# Mutating a minibinder against a peptidase C39 domain-containing protein

The target was a peptidase C39 domain-containing protein from an Acidobacteriota bacterium.

Target sequence: MTNTVKPSKPPFIKQETPDSCVPACLRMIFAGYGLSVSERELRELCDCTFMGTDALQTVRVAHQYGFLNSAKHTLTINELSAIVSDGNLPIAFLELSLVNGGYAPHAVIVLDVTPFSIAVIDPDVGERLIPREAFLVAWKWRHNLAILVLP

Starting binder sequence: SRRERIERRIRELDDIAEIVEYLMYIVERLKQRAARRGDREEEEFYARILDILRRMGLALVMEIMRLEAQLQ

Predicted structure:
Amino acid sequence: MTNTVKPSKPPFIKQETPDSCVPACLRMIFAGYGLSVSERELRELCDCTFMGTDALQTVRVAHQYGFLNSAKHTLTINELSAIVSDGNLPIAFLELSLVNGGYAPHAVIVLDVTPFSIAVIDPDVGERLIPREAFLVAWKWRHNLAILVLP
Amino acid sequence: SRRERIERRIRELDDIAEIVEYLMYIVERLKQRAARRGDREEEEFYARILDILRRMGLALVMEIMRLEAQLQ
């Protein structure tokens, strides 16, 4: 357990393009730490894909802004729950098309893990609940990938 | 052992899932290209392929998770 500075709950800041869910999540998390950065700047730095390589670029960008303890993780749902309960805001990578058939954002900020649902900030629509089973399937497809942004 | 057989099966399914993921990526790009061209027939063709691939992906994930539960 760490005694690191914890972010405030960020305001919702909608993604500006269909492909910018990861930069939008970073922007909101940075805002939770009191740092204001445009999505455009983050899109340019992140190279705008979040498949594996994009995750490593996302961590590198967080490091550039002084979040030197940021890292990519493969987590269990219990580890994700613990991280959120400790006051952190992990980014989870999801493939929601497997469970709802539509195009969906592939990165969300996790706010809470319950037995029935996962509360998230979806960079396209704002705060919402994802049914737990749907989240687990969509997240497993992405290898339970999460990014933790830490100073 | 039984554990070793289950673990091997999970690895095999993960390999297949990797291929399905790549195919979904390619077909999604082709569908987007068809949409930009206004070619509704081509777009719908790729949408049907994507539906099949997504159903395969769901089945793969469900089976991997079922097998992992047996290792608990």
């Amino acid at each position: 357990m760490t005694n690191t500075v914890k972010p405030s709950k960020p305001p919702f800041i909608k993604q500006e393009t269909p492909d910018s869910c990861v930069p939008a999540c970073l922007r909101m998390i940075f805002a939770g730490y009191g740092l204001s950065v445009s999505e455009r700047e983050l899109r340019e730095l992140c190279d705008c894909t979040f498949m594996g390589t994009d995750a490593l670029q996302t961590v590198r960008v967080a490091h550039q802004y002084g979040f030197l303890n940021s890292a990519k993780h493969t987590l269990t749902i219990n580890e994700l729950s613990a991280i959120v309960s400790d006051g952190n805001l992990p980014i989870a990578f999801l493939e929601l098309s497997l469970v709802n058939g539509g195009y969906a954002p592939h990165a969300v900020i996790v706010l809470d893990v319950t037995p029935f649902s996962i509360a998230v900030i979806d960079p396209d629509v704002g705060e919402r609940l994802i049914p737990r089973e749907a989240f687990l399937v969509a997240w497993k497809w992405r290898h339970n990938l999460a990014i933790l942004v830490l100073p | 052992s039984r554990r070793e057989r289950i673990e091997r099966r999970i690895r095999e399914l993960d390999d297949i899932a990797e291929i399905v993921e790549y195919l979904m990526y390619i077909v999604e790009r082709l569908k987007q290209r068809a949409a930009r061209r206004g070619d509704r027939e081509e777009e719908e063709f790729y949408a049907r392929i994507l539906d099949i691939l997504r159903r395969m992906g769901l089945a793969l994930v469900m089976e991997i998770m079922r097998l992992e539960a047996q290792l608990q």

All structures and effects described here were computed, with outcomes judged by interface scores and not by experiment.

## Round 1: Asp21 and Phe25

Aspartate in place of Glu21 and phenylalanine in place of Tyr25, both on the binder's first helix, were superior to the starting design by the score. Glu21 had simply rested against target Trp141. The shorter Asp21 kept that contact, adding a hydrogen bond to Trp141 and a salt bridge with target Arg142, although it lay near the like-charged target Glu95. Tyr25 had lacked a steady partner, whereas Phe25 met the hydrophobic target residues Phe50 and Met51. Either gain could have mattered, and both mutations were carried forward in the incumbent, the best design so far.

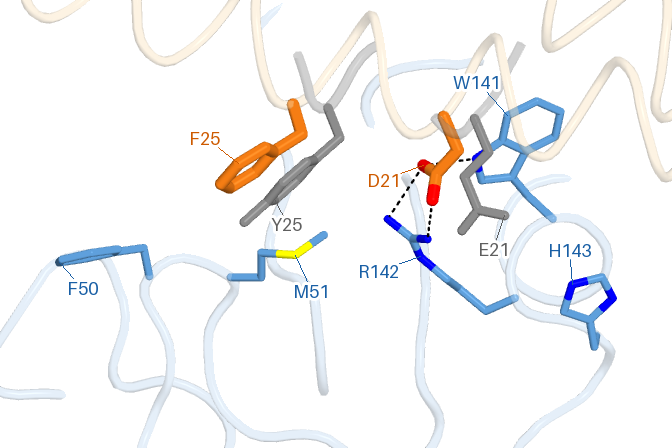
Asp21 and Phe25 near target Phe50, Met51, Trp141 and Arg142, with old side chains gray, new ones orange and target residues blue. Only one of the repeated predictions is pictured each time, with dashes for its possible hydrogen bonds; the text goes by what most predictions agree on, which may be fewer bonds.

## Round 2: Gln24 and Met54

With glutamine in place of Met24 and methionine in place of Arg54, the binder scored as far inferior to the incumbent. Gln24 exchanged contact with target Glu95 for contact with target Tyr103 and a hydrogen bond to the neighboring Gly102 backbone. On the second helix, Met54 still touched target Ser97 but lacked arginine's hydrogen bond to it. Binder Ala17, Val20 and Asp21 all lost their packing against target Trp141, which probably outweighed the gains.

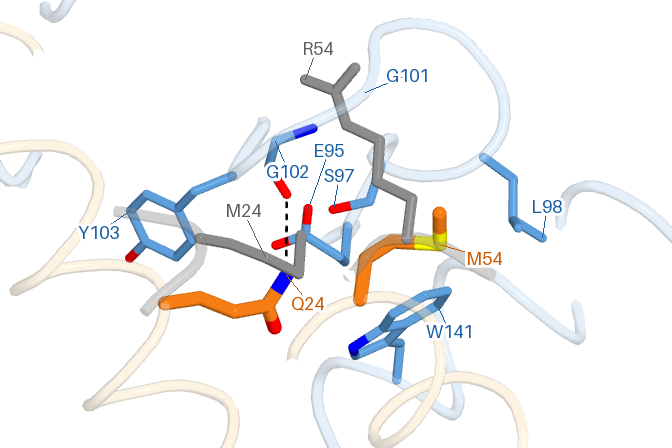
Gln24 and Met54 near target Glu95, Ser97, Gly102 and Tyr103.

## Round 3: Trp54 and Trp65

Tryptophan in place of both Arg54 and Met65 was far inferior by the score. Arg54 had hydrogen-bonded to target Ser97, and Met65 had leaned on target Lys140. The variant could not be placed reliably, so its new contacts were unknown.

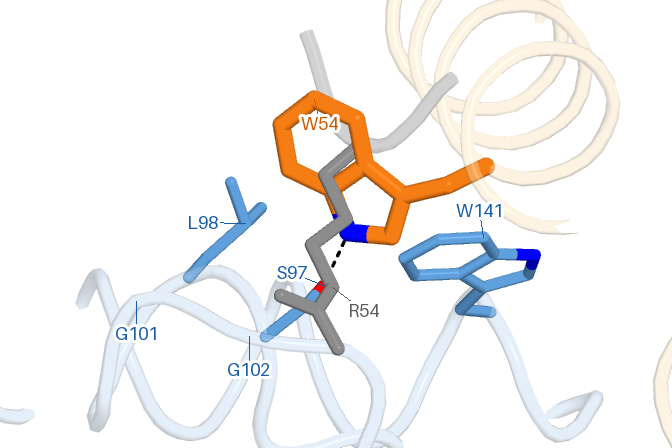
Tryptophan in place of Arg54, near target Ser97, Leu98 and Trp141.

## Round 4: Tyr57 and Tyr65

The score rated tyrosine in place of both Gly57 and Met65 far inferior. Again, no dependable binding arrangement emerged. Gly57 had grazed target Leu98 and Trp141, so a ring there may have crowded them. Losing the fit of Met65 against target Lys140 was another possible cause.

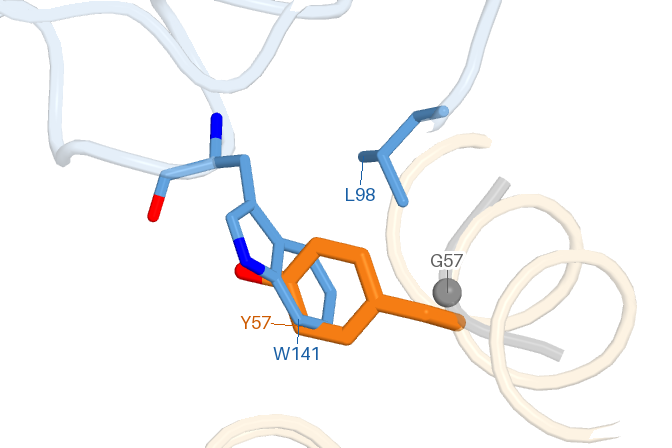
Tyrosine in place of Gly57, overlaid on the incumbent's pose beside target Leu98 and Trp141.

## Round 5: Ile25 and Ser64

Isoleucine in place of Phe25, with serine in place of Ile64, proved far inferior by the score. Ile25 reached target Met51 but not Phe50, giving up an aromatic pairing. Ser64, like the isoleucine before it, only brushed target Lys140. Binder Asp14 gained a salt bridge with that lysine, but Ala17 left target Trp141 and Met24 left target Glu95.

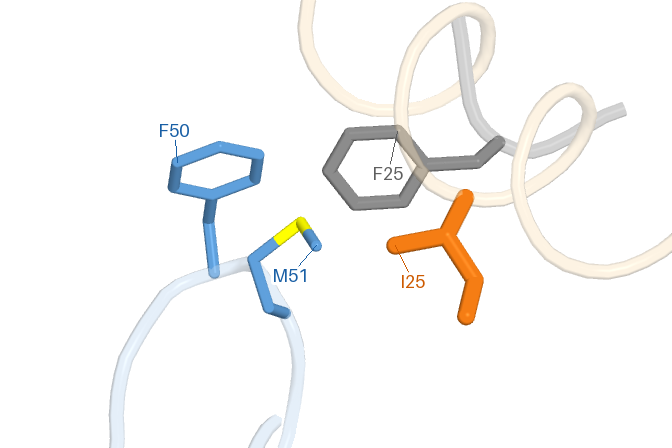
Isoleucine in place of Phe25, near target Phe50 and Met51.

## Round 6: Met25 and Phe58

A variant with methionine in place of Phe25 and phenylalanine in place of Leu58 was far inferior by the score. Met25 touched target Met51 and Tyr103 but missed Phe50. Phe58 made fuller contact with target Leu98 than leucine had, yet binder Ala17, Val20 and Asp21 lost their packing against target Trp141. A local gain thus seemed to come at the expense of the wider fit.

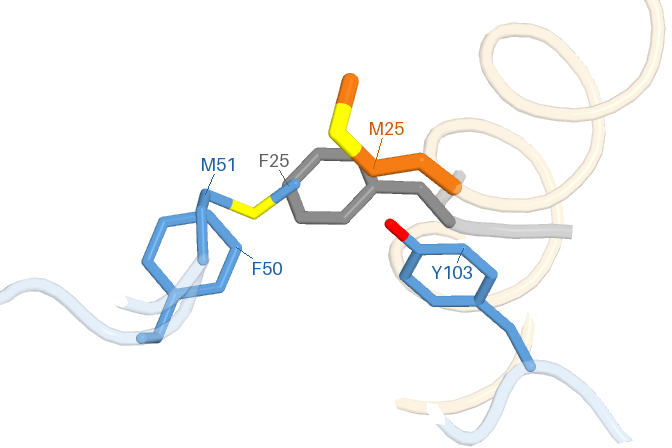
Methionine in place of Phe25, near target Phe50, Met51 and Tyr103.

## Round 7: Asn28 and Leu62

Asparagine in place of Glu28 and leucine in place of Met62 gave a design superior by the score. Glu28 had made no lasting contact, while the shorter, neutral Asn28 lay against target Tyr103 and hydrogen-bonded to it. Leu62 skimmed target Val137 much as methionine had. Asn28 was therefore the likelier contributor, though it was not tested alone. Both mutations entered the new incumbent.

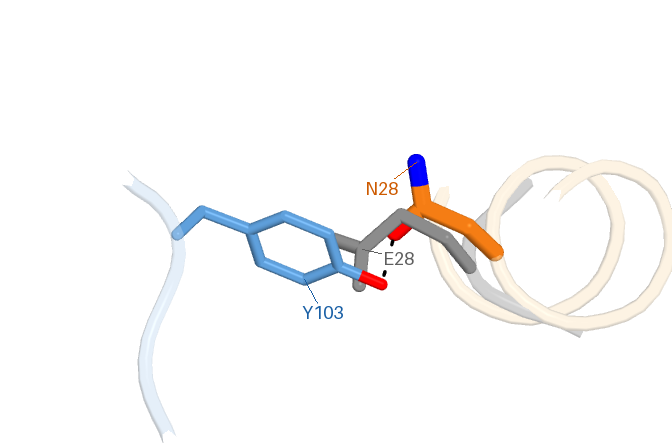
Asparagine in place of Glu28, beside target Tyr103.

## Round 8: Trp21 and Tyr62

Tryptophan in place of Asp21 and tyrosine in place of Leu62 scored as inferior to the new incumbent. Trp21 spread across target Glu95, Tyr103, Trp141 and Arg142 and hydrogen-bonded to Glu95, while Tyr62 settled against target Val137. However, the Arg142 salt bridge disappeared, as did the contacts of binder Ala17 and Val20 with Trp141. Broader coverage apparently could not repay those losses.

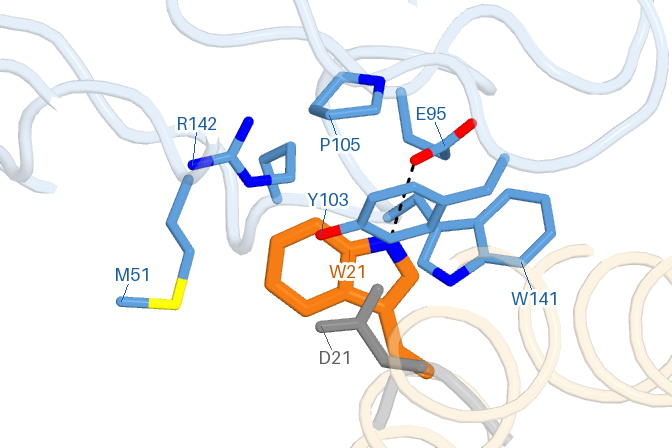
Tryptophan in place of Asp21, among target Glu95, Tyr103, Trp141 and Arg142.

## Round 9: Met61 and Phe68

By the score, methionine in place of Val61 with phenylalanine in place of Glu68 was far inferior. No trustworthy pose was found. The compact Val61 had fitted against target Lys140 and Trp141, and Glu68 had formed a salt bridge with Lys140 that phenylalanine could not make. Crowding, the missing charge or both may have been responsible.

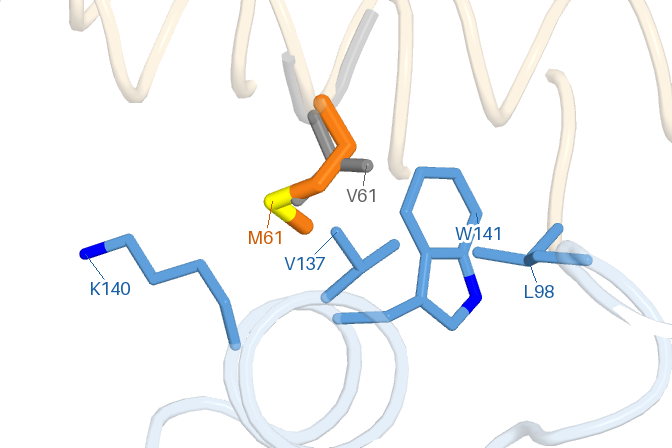
Methionine in place of Val61, overlaid on the incumbent's pose near target Val137, Lys140 and Trp141.

## Round 10: Trp25 and Phe54

Placing tryptophan at Phe25 and phenylalanine at Arg54 made the binder far inferior by the score. The larger Trp25 lost target Phe50 and only grazed Met51. In the incumbent, Arg54 hydrogen-bonded to both target Ser97 and the Gly101 backbone. Phe54 could do neither and lay against target Leu98 and Trp141 instead, while binder Ala17 and Val20 lost contact with that tryptophan.

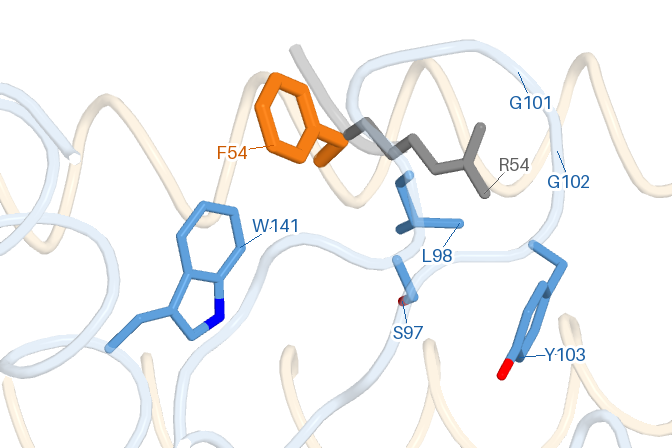
Phenylalanine in place of Arg54, near target Ser97, Leu98, Gly101 and Trp141.

## Round 11: Asp25 and Leu54

Aspartate in place of Phe25 and leucine in place of Arg54 were together far inferior by the score. Asp25, ill suited to a hydrophobic partner, left target Phe50 and made only faint contact with Tyr103. Leu54 traded arginine's hydrogen bonds for contact with target Gly102, Tyr103 and Trp141. Binder Asp21 escaped the like charge of target Glu95, but Ala17 and Val20 again came away from Trp141.

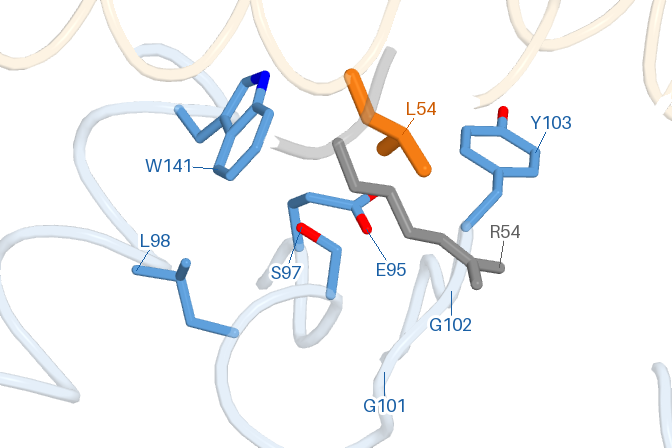
Leucine in place of Arg54, near target Gly102, Tyr103 and Trp141.

## Round 12: Phe17 and Leu54

The pairing of phenylalanine in place of Ala17 with leucine in place of Arg54 was inferior by the score. Phe17 kept alanine's contact with target Trp141 and extended to His143. Leu54 touched target Ser97, Leu98 and Trp141 without hydrogen bonding. Binder Val20 and Asp21 lost their packing against Trp141. The setback was smaller than in round 11, perhaps because Phe25 remained or because Phe17 partly compensated.

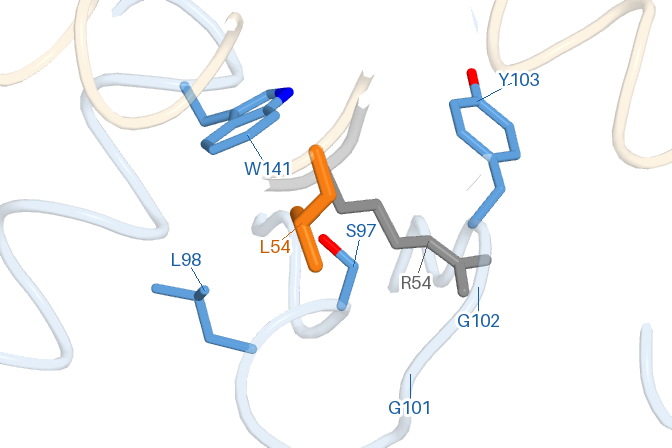
Leucine in place of Arg54, near target Ser97, Leu98 and Trp141.

## Round 13: Phe29 and Leu54

With phenylalanine in place of Arg29 and leucine in place of Arg54, the score marked the design as far inferior. Phe29 found target Phe50 and Met51, where arginine had had no stable partner, and Leu54 lay against target Gly102 and Tyr103. The binder shifted, taking Ala17 and Val20 off target Trp141. Since Phe25 was still present, keeping it was evidently not enough to preserve the pose.

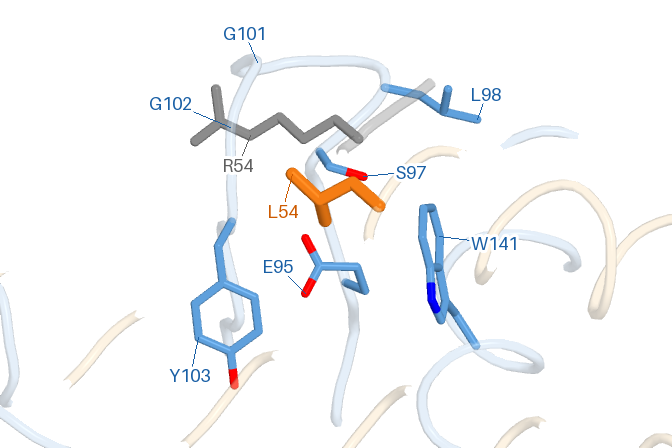
Leucine in place of Arg54, near target Gly101, Gly102 and Tyr103.

## Round 14: Leu29 and Phe61

Leucine in place of Arg29, alongside phenylalanine in place of Val61, came out far inferior by the score. The binder's position was too uncertain to assign contacts. Arg29 had no steady target contact to lose, so suspicion fell on Phe61, which may have been too bulky for valine's spot against target Lys140 and Trp141.

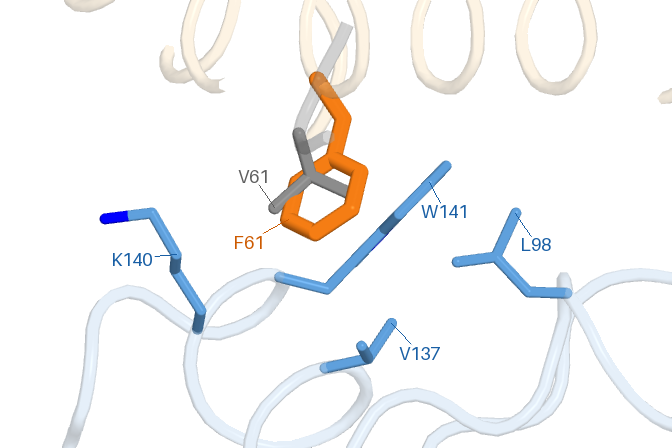
Phenylalanine in place of Val61, near target Val137, Lys140 and Trp141.

## Round 15: Leu17 and Lys54

The score found leucine in place of Ala17 and lysine in place of Arg54 far inferior. Leu17 still touched target Trp141, but binder Val20 and Asp21 lost their packing there, and Asp21 lost its salt bridge with target Arg142. Lys54 kept the positive charge and the contact with target Ser97, yet made neither of arginine's hydrogen bonds. This suggested that the reach and shape of the guanidinium group mattered, although Leu17 may also have contributed.

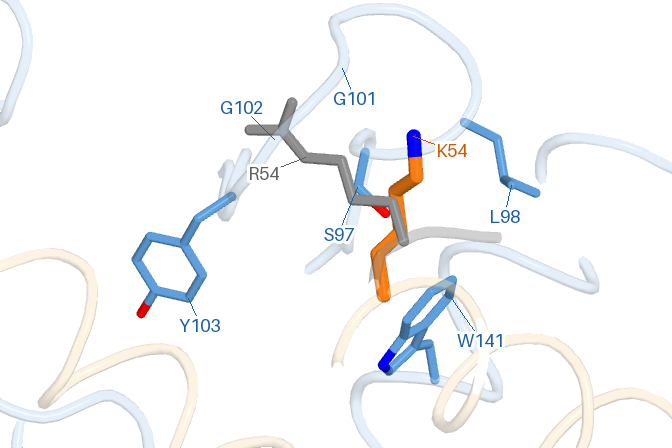
Lysine in place of Arg54, near target Ser97 and Gly101.

## Round 16: Ala54 and Val58

Alanine in place of Arg54 and valine in place of Leu58 left the binder inferior by the score. Ala54 made only glancing contacts and no hydrogen bonds. Val58 sat closer against target Leu98 and Trp141 than leucine had, while binder Ala17, Val20 and Asp21 lost their packing against Trp141. The contacts did not explain why this cost less than most other rounds that replaced Arg54.

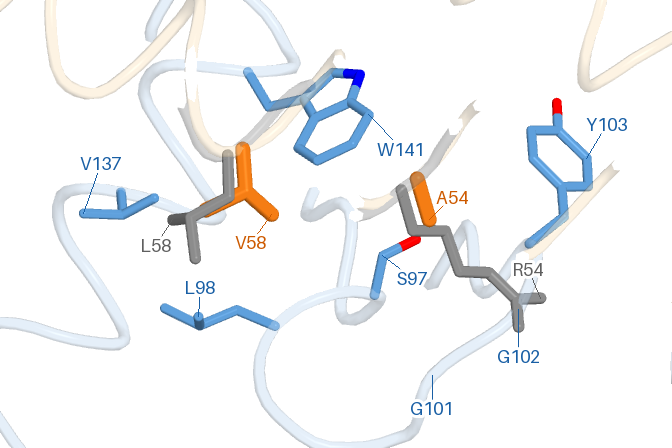
Ala54 and Val58 near target Ser97, Leu98, Val137 and Trp141.

## Round 17: Arg21 and Ala65

Arginine in place of Asp21 with alanine in place of Met65 was far inferior by the score. Arg21 stayed against target Trp141 and hydrogen-bonded to its backbone, but the charge reversal removed the salt bridge with target Arg142. Ala65 only brushed target Lys140, whereas methionine had covered both it and Val137. Either loss could have accounted for the result.

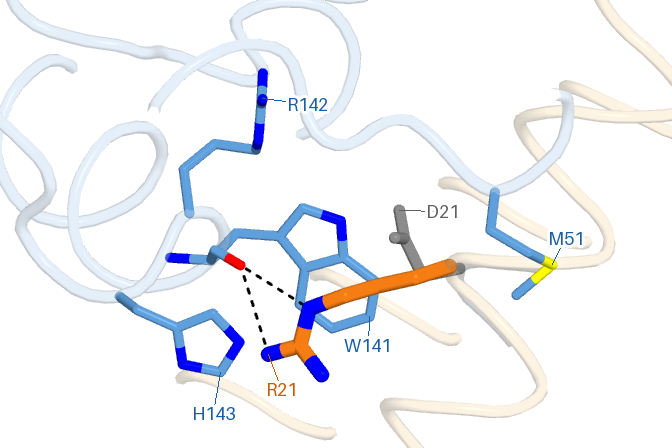
Arginine in place of Asp21, near target Trp141 and Arg142.

## The best design

The incumbent from round 7 was the best overall, far superior to the start by the score and with a confidently predicted interface. It carried aspartate in place of Glu21, phenylalanine in place of Tyr25, asparagine in place of Glu28 and leucine in place of Met62.

Final binder sequence: SRRERIERRIRELDDIAEIVDYLMFIVNRLKQRAARRGDREEEEFYARILDILRRMGLALVLEIMRLEAQLQ

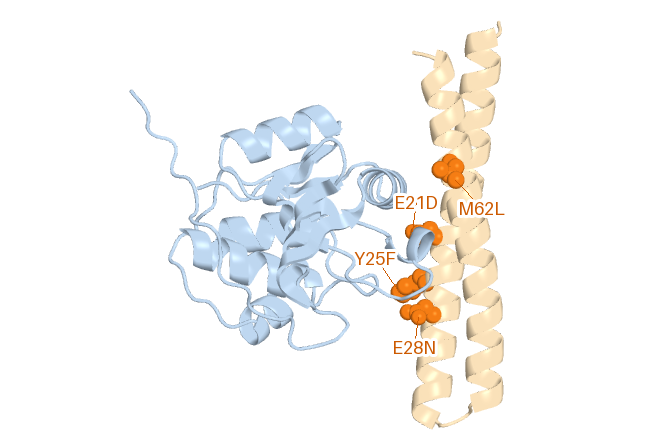
The whole final complex, with the target pale blue, the binder pale orange and the side chains that differ from the start as orange spheres.

## What the predictions favored

Because mutations came in pairs, each preference was an inference. The predictions favored surrounding target Trp141 with compact binder side chains at Ala17, Val20, Asp21 and Val61. Aspartate at position 21 also supplied a negative charge for target Arg142, despite nearby Glu95. Further along the first helix, the favored design had flexible Met24 against target Glu95 and Leu98, aromatic Phe25 against Phe50, and a small polar Asn28 bonding to Tyr103.

On the second helix, the predictions favored Arg54 as a hydrogen-bond donor to target Ser97 and the Gly101 backbone, and every variant lacking it was inferior. They also favored a long hydrophobic Met65 over target Val137 and Lys140, with acidic Glu68 pairing with that lysine.

The predictions argued against added bulk at binder positions 57, 61 and 65, which always came with an uncertain pose, and against shrinking Met65 or replacing Phe25 or Asp21. Above all, they disfavored gaining new contacts at the cost of the first helix's fit against target Trp141.